The target, an addiction module toxin of the RelE/StbE family from Cruoricaptor ignavus: MAEIEIFWSEIAINQRKDIVKYWNKRNGNSNYSNRLNRLINKKLNTVKLHPKIGTLIENFDARMLHIENFGLVYQLKTNQVRILAFWDQRQDPEKLLEC

The starting antibody Fv: VH: QVQLVQSGAEVKKPGSSVKVSCKASGGNIVDYNISWVRQAPGQGLEWMGWILALFGRDNYAQKFQGRVIITADESSNTAYMELNSLKSEDTAVYYCAKKEPGEYDGKGNNNSGGLDIWGQGTMVTVSS VL: DIVLTQTPLSLPVSLGDQASISCRSSQSLLDDNGNNRLHWYLQKPGQSPKLLIYKASNRFSGVPDRFSGSGSGTDFTLKISRVEAEDLGVYFCSQSLNLGKYTFGAGTKLELK

Here is the predicted structure of the unmutated complex.
Amino acid sequence: MAEIEIFWSEIAINQRKDIVKYWNKRNGNSNYSNRLNRLINKKLNTVKLHPKIGTLIENFDARMLHIENFGLVYQLKTNQVRILAFWDQRQDPEKLLEC
Amino acid sequence: QVQLVQSGAEVKKPGSSVKVSCKASGGNIVDYNISWVRQAPGQGLEWMGWILALFGRDNYAQKFQGRVIITADESSNTAYMELNSLKSEDTAVYYCAKKEPGEYDGKGNNNSGGLDIWGQGTMVTVSS
Amino acid sequence: DIVLTQTPLSLPVSLGDQASISCRSSQSLLDDNGNNRLHWYLQKPGQSPKLLIYKASNRFSGVPDRFSGSGSGTDFTLKISRVEAEDLGVYFCSQSLNLGKYTFGAGTKLELK
């Protein structure tokens, strides 16, 4: 049985790391970022089992899941889920093009 | 450490095309917003367009729309700029440049569109 | 397109002088987050441009503290507190508003008197 692999783009890795860095500095501790990372991992396990669970993004071959105020944007490939972005959804979606 | 290395100088005749390459090392070209910027001899900088291949997106300056094609190839880790129907006015140094990564500010990625890493430039001379 | 007007176009100096370069935009460069999408580059002879200042006032990594940027909206200034020989070259302002459809100022040549 082929196992679905998760691949993080460099964009998404940097976005996730930068969000963690910001909140650790802002809060003076890692409590929120540790919780956020656990939520991310839980959502990724759900995607491995149900790859089409994310909402289709209009006019783009990708799906999105919500994690707190963030969107996890991913593409389905053969036996692979590629994470394209992890970003704050309160900003204009067009700003992904400025990544 | 990301680096961008461009193909060598070219001499072209009017009406022909040129394709300049921009190879990345230390990172994956398809994960970067790559701009192409040119500079005619003794002149300023002129933005031509960008590609963000991971998202299948590009953007072109209106002046170059229809004449320039910007692409990226993941397997060779190389971006390309092709300029068609060359004229003597297209004589310039052509640069590729990477946009700096965004920084999170508690509300979203709002880092700038500053171009932090530039290729060495490719001189393209168009003469009869 | 957003037009950037640099003044002066040529700035003769002696080493050790303070230098000031202006960039004026045809429209406000503030984005939705309150950041000015205005950047400064130095191009030394025979070299690629190098990023000096991003978002109007932030020095890029490795840029000496004698460089400072200021301004907001439509009016921006780059200052060099004590010009050194390595600072000679052409300075460009650039904007990245509107999905990174860049435009550049015409450049200011910083040169010895």

The site took in a target helix running from about E10 to W23, strand residues including F70, L84 and D88, and the C-terminal stretch around L97 and E98. In the starting model, CDR-H2 lay against nonpolar side chains, CDR-H3 reached toward D18 and D88, and the light chain met the C-terminal stretch. All structures and effects on binding here are computed estimates, not measurements.

Binder residues are marked HC (heavy chain) or LC (light chain) and numbered sequentially along each chain; unmarked residues belong to the target. Each variant was compared with the baseline, the best design up to that point.

The first swap, N to Y at position 33 of LC, in CDR-L1, was predicted to leave binding about the same. The asparagine had only grazed K95, whereas the ring rested against it. HC D31 also gained contact with S9, but LC L99 came away from E94, and the starting design remained the baseline.

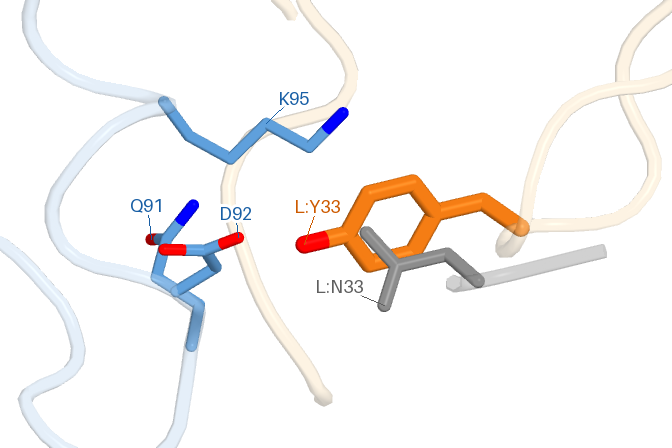
LC N to Y at position 33 near Q91, D92 and K95, with the old side chain gray, the new one orange and target residues blue. Only one of the repeated predictions is pictured each time, with dashes for its possible hydrogen bonds; the description keeps to bonds found in a majority of the models.

N to R at position 110 of HC, in CDR-H3, made little difference to predicted binding and was not kept. Where asparagine had no stable partner, arginine lay against Q15 and formed a salt bridge with D18. HC R57 also paired with E94, while the HC D105 backbone lost its hydrogen bond to Y22. Complementary charges did not by themselves make a better design.

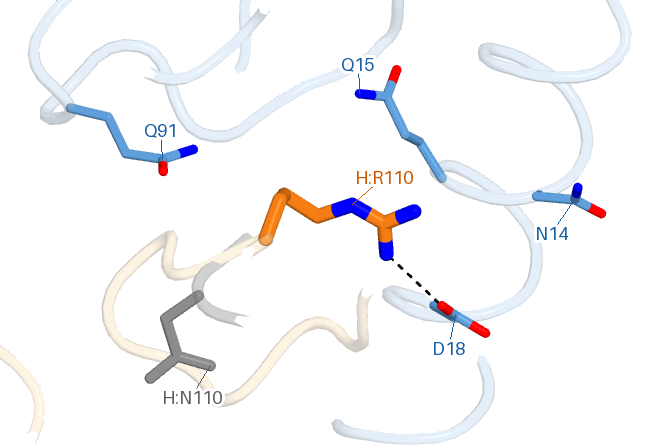
HC N to R at position 110, with N14, Q15, D18 and Q91.

In the same loop, K to N at position 107 of HC was predicted to diminish binding sharply. The lysine had merely brushed D88, R90 and Q91, yet the variant could not be placed on the target with confidence. Such light contacts did not explain the loss.

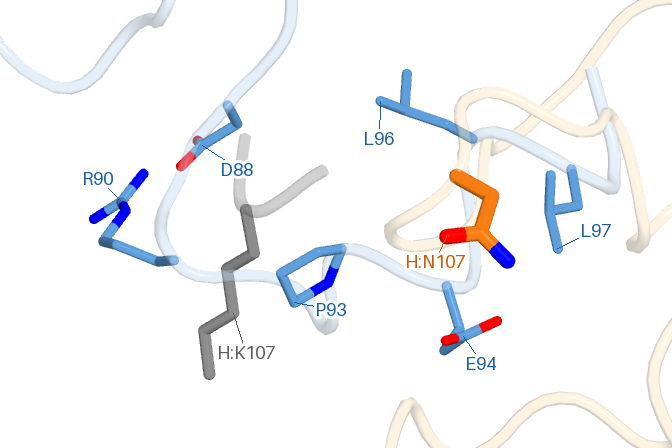
HC K to N at position 107, laid onto the earlier pose near D88, R90 and P93.

Predicted binding held roughly steady with Y to R at position 104 of HC. This CDR-H3 tyrosine had nestled among D18, I19, Y22, W23, F70 and D88, hydrogen bonding to D88. Arginine retained only D18, now through a salt bridge. The pose shifted, and new backbone bonds from HC G106 to W23 and HC K107 to D88 may have compensated. The baseline stayed unchanged.

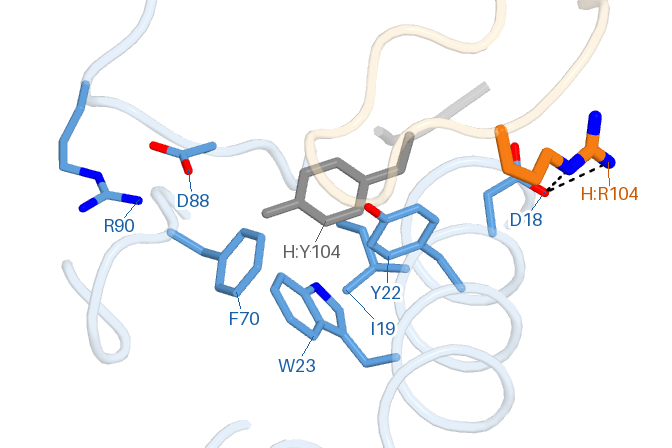
HC Y to R at position 104, with D18, I19, Y22, W23, F70 and D88.

R to Y at position 57 of HC, in CDR-H2, was predicted to diminish binding greatly. The arginine had rested on L97, and with tyrosine no reliable pose emerged. A rigid ring may have fitted poorly where a flexible, charged side chain had lain.

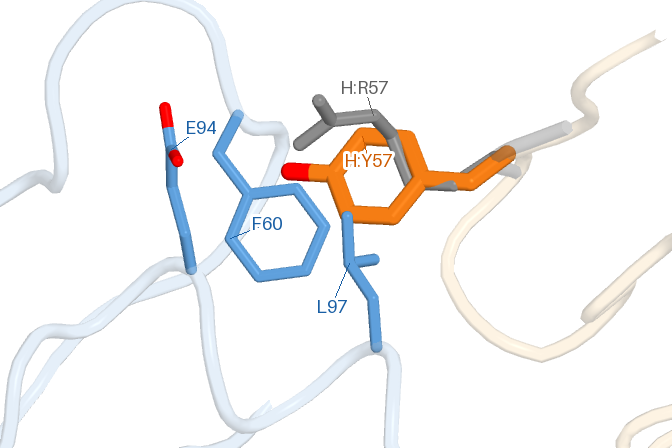
HC R to Y at position 57, with F60, E94 and L97.

The next variant combined R to M at position 57 with G to Y at position 106, both in HC, and was predicted to diminish binding severely. The baseline had used HC R57 against L97 and the HC G106 backbone to bond with R90; the variant's placement was uncertain. Losing the charge or crowding the glycine's spot could have been responsible, but the swaps were not separated.

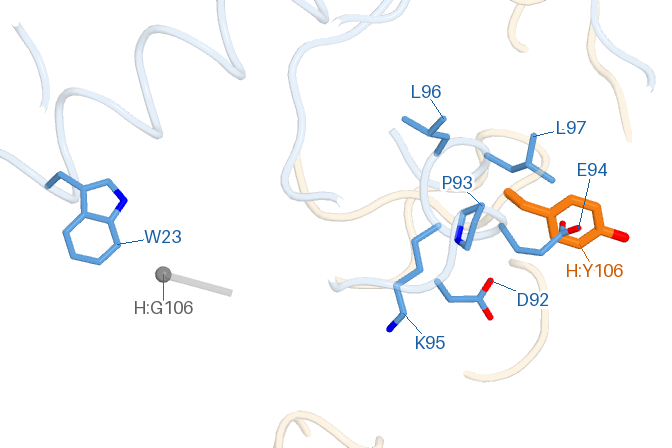
HC G to Y at position 106, laid onto the earlier pose near W23, D92 and P93.

P to R at position 101 of HC, in CDR-H3, was predicted to boost binding and gave a new baseline. Proline had made no lasting contact, while arginine reached N14 and formed a salt bridge with D18. HC F55 also gained A85, and HC N111 gained E98. Since arginines at HC 104 and 110 had reached D18 without benefit, the added packing or the removal of proline's backbone constraint probably mattered too.

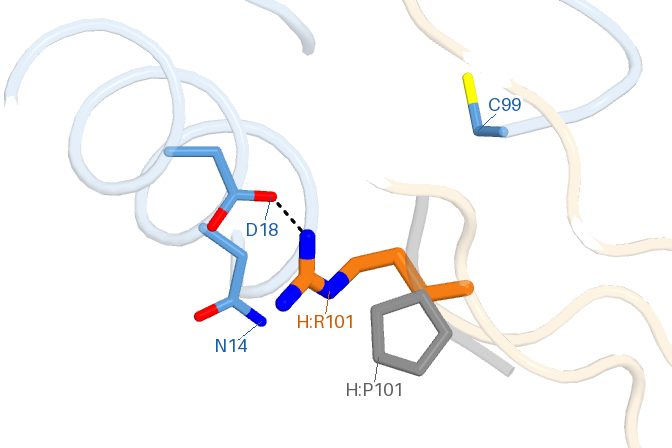
HC P to R at position 101, with N14, D18 and C99.

With Y to I at position 104 of HC, predicted binding was essentially unchanged. Isoleucine touched only D18, giving up the tyrosine's broad packing and its bond to D88. Again the pose shifted and HC G106 bonded to W23, while HC R57 found N59 and F60. Tyrosine was retained, although the loop seemed able to settle without it.

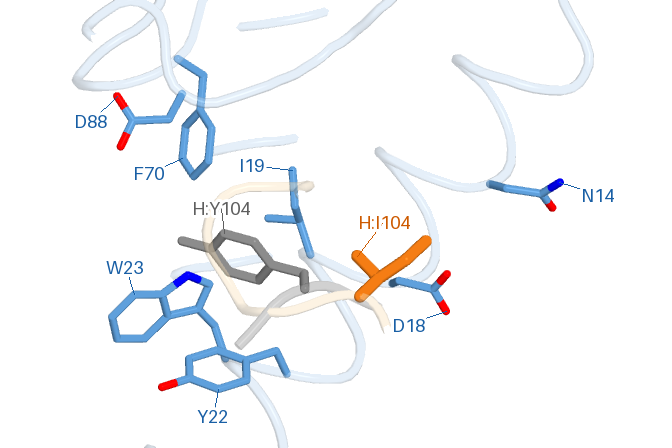
HC Y to I at position 104, with D18, I19, Y22, W23 and F70.

N to T at position 109 of HC, also in CDR-H3, was neutral for predicted binding and was set aside. The backbone hydrogen bond to Q91 gave way to a glancing contact, HC Y104 gained a bond to W23, and HC N111 left E98. The bond to Q91 appeared dispensable.

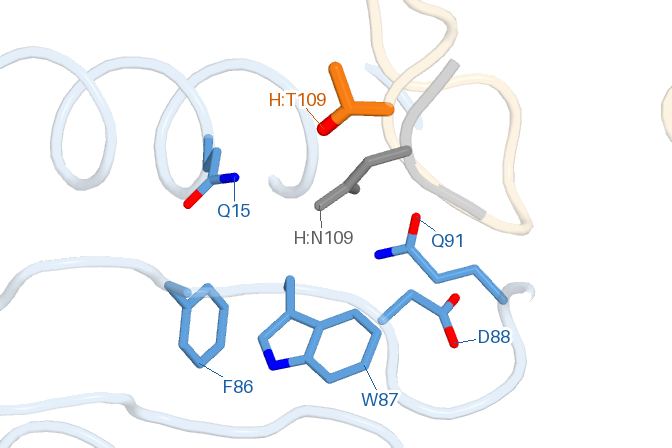
HC N to T at position 109, with Q15, W87, D88 and Q91.

Back in CDR-H2, F to I at position 55 of HC was predicted to diminish binding drastically. The phenyl ring had occupied a largely nonpolar patch formed by I11, F60, L84, A85, L96 and C99. With isoleucine there was no trustworthy pose, suggesting that a shorter, branched side chain could not fill the patch despite being hydrophobic.

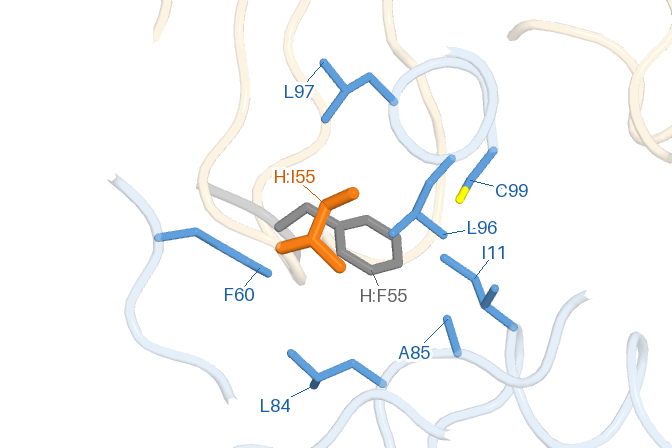
HC F to I at position 55, with I11, F60, L84, A85, L96 and C99.

N to I at position 109 of HC was predicted to boost binding, and it joined HC R101 in the baseline. Isoleucine traded the backbone bond to Q91 for light touches on Q15, W87, Q91 and C99. Elsewhere, HC R57 met F60 and the N59 backbone and HC K99 bonded to the C99 backbone, while HC F55 lost I11 and A85 and HC Y104 lost its bond to D88. As threonine had been neutral, the greater nonpolar bulk may have helped seat the loop.

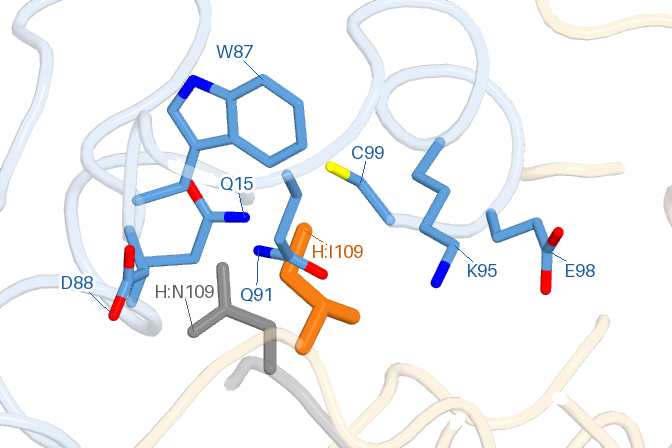
HC N to I at position 109, with Q15, W87, Q91 and C99.

F to Y at position 55 of HC was predicted to diminish binding. Tyrosine kept F60, L84 and L96, added I11 and C99, and hydrogen bonded to the L84 backbone. Meanwhile the backbone partner of HC K99 moved from C99 to L97, and LC L99 slid from E98 to L97. Burying a hydroxyl in this patch may have cost more than its bond returned.

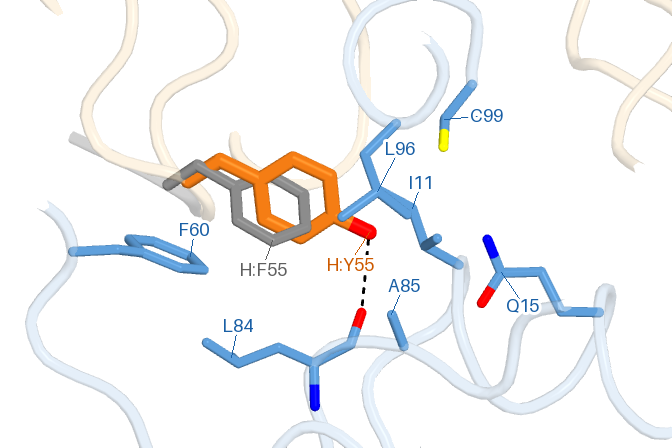
HC F to Y at position 55, with I11, F60, L84, L96 and C99.

Together, G to V at position 108 of HC and R to G at position 37 of LC were predicted to diminish binding steeply. In CDR-H3, valine skimmed Q91 and K95 where glycine had skimmed D88 and Q91. In CDR-L1, the salt bridge to E98 vanished, and HC R57 also lost N59 and F60. Either a stiffer loop or the missing charge pair could have accounted for the drop.

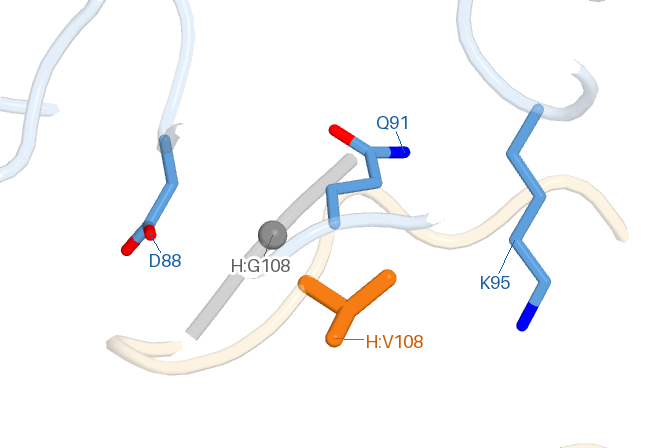
HC G to V at position 108, with D88, Q91 and K95.

W to V at position 50 and K to N at position 107, both in HC, were jointly predicted to boost binding and were carried forward. In CDR-H2, valine kept the contact that tryptophan had made with L97. The asparagine, unlike the loosely placed lysine, formed a backbone-to-backbone hydrogen bond with D88. As the pose shifted, HC N33 bonded to the L97 backbone and HC L52 and HC F55 gained I11, while HC D31 and HC Y32 lost their bonds to E10. The asparagine swap alone had fared very badly on the starting design, so its effect seemed to depend on context, whether the valine or the swaps adopted in between.

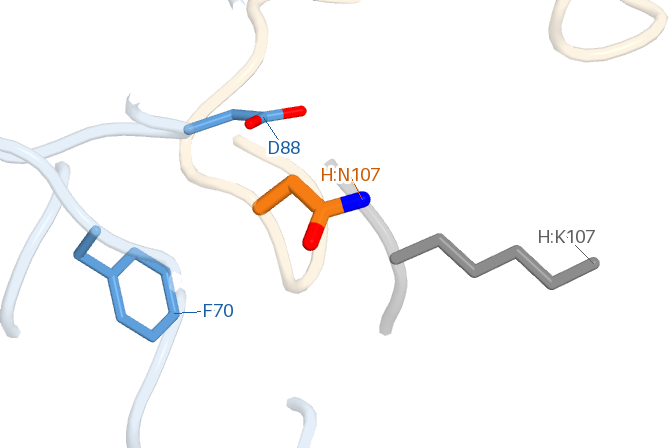
HC K to N at position 107 near F70 and D88, with the old binder laid onto the new pose.

A variant carrying N to I at position 33 of HC and L to F at position 99 of LC was predicted to diminish binding markedly. In CDR-H1, isoleucine leaned on E98 and C99 but lacked the asparagine's bond to the L97 backbone. In CDR-L3, phenylalanine lay on L97, whereas leucine had touched K95 and bonded through its backbone to E98. HC V50 and HC F55 lost packing as well. Nonpolar contact apparently did not replace the hydrogen bonds, though neither swap could be singled out.

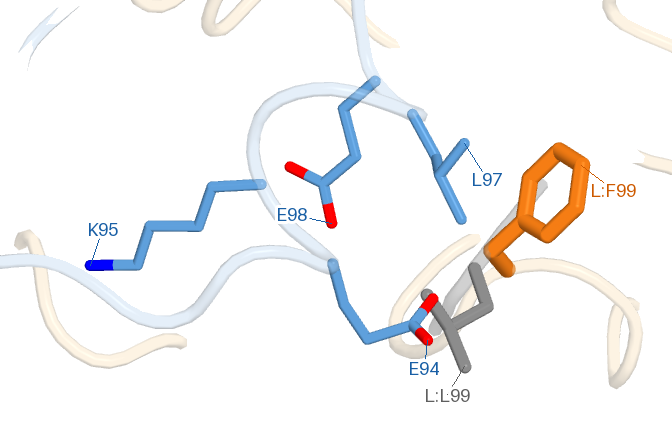
LC L to F at position 99, with E94, K95, L97 and E98.

G to A at position 108 of HC, paired with G to I at position 100 of LC, was predicted to diminish binding heavily. The glycine backbones had bonded to Q15 and E98, respectively; alanine instead rested on Q91, and the CDR-L3 isoleucine scarcely reached L97. The pose moved, and HC V50 and HC L52 lost packing, despite new salt bridges from HC R57 to E94 and HC R101 to D18. One or both positions may have needed glycine's small size and backbone freedom.

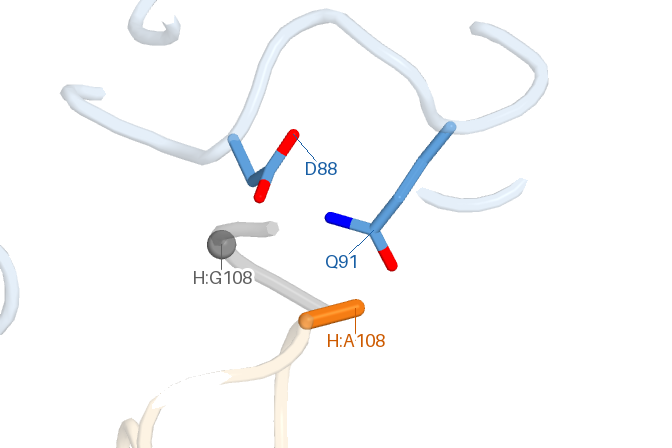
HC G to A at position 108 near D88 and Q91, with the old binder laid onto the new pose.

N to R at position 98 of LC, in CDR-L3, left predicted binding much as it was and was not adopted. Both side chains only brushed E98, so the added positive charge found no salt bridge, and HC N110 lost its bond to the E98 backbone.

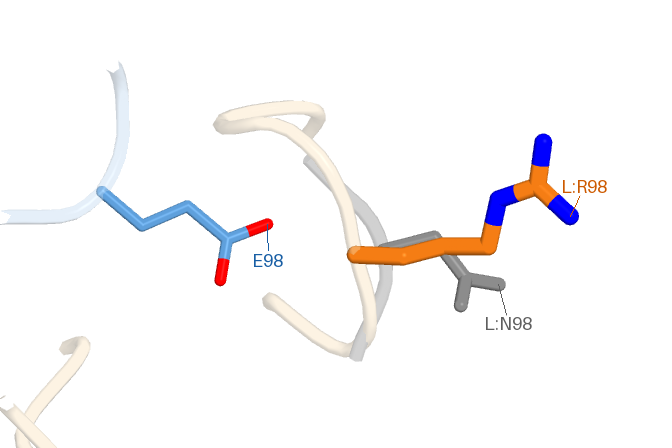
LC N to R at position 98, with E98.

The best design carried four HC swaps: W to V at position 50, P to R at position 101, K to N at position 107 and N to I at position 109. It had a confidently modelled interface and was predicted to bind far better than the start.

Its sequence: VH: QVQLVQSGAEVKKPGSSVKVSCKASGGNIVDYNISWVRQAPGQGLEWMGVILALFGRDNYAQKFQGRVIITADESSNTAYMELNSLKSEDTAVYYCAKKERGEYDGNGINNSGGLDIWGQGTMVTVSS VL: DIVLTQTPLSLPVSLGDQASISCRSSQSLLDDNGNNRLHWYLQKPGQSPKLLIYKASNRFSGVPDRFSGSGSGTDFTLKISRVEAEDLGVYFCSQSLNLGKYTFGAGTKLELK

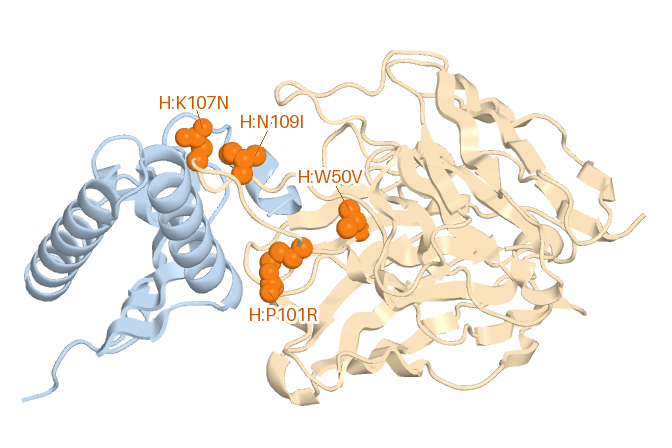
The whole final complex, with the target pale blue, the binder pale orange and side chains that differ from the start as orange spheres.

For this target, the predictions favored a nonpolar CDR-H2 face, with phenylalanine at HC 55 in the patch around I11, F60, L84 and L96, and HC V50, L52 and L54 covering L97, I11 and L84. Arginine was preferred at HC 57, beside L97, and at HC 101, where it finally lay on N14 and paired with E10. HC 109 did best with isoleucine near Q91, while HC 104 tolerated quite different side chains. Hydrogen bonds to the target's backbone completed the interface, from HC N107 to D88, HC N33 to L97, and HC K99 and N110 to E98, a residue also held by the backbones of LC L99 and G100.

The predictions disfavored isoleucine or tyrosine at HC 55 and tyrosine at HC 57. On the weaker evidence of paired swaps, they also argued against enlarging the glycines at HC 106, HC 108 and LC 100, or giving up HC N33, LC R37 or LC L99. An extra salt bridge or a longer list of contacts was not enough on its own to boost predicted binding.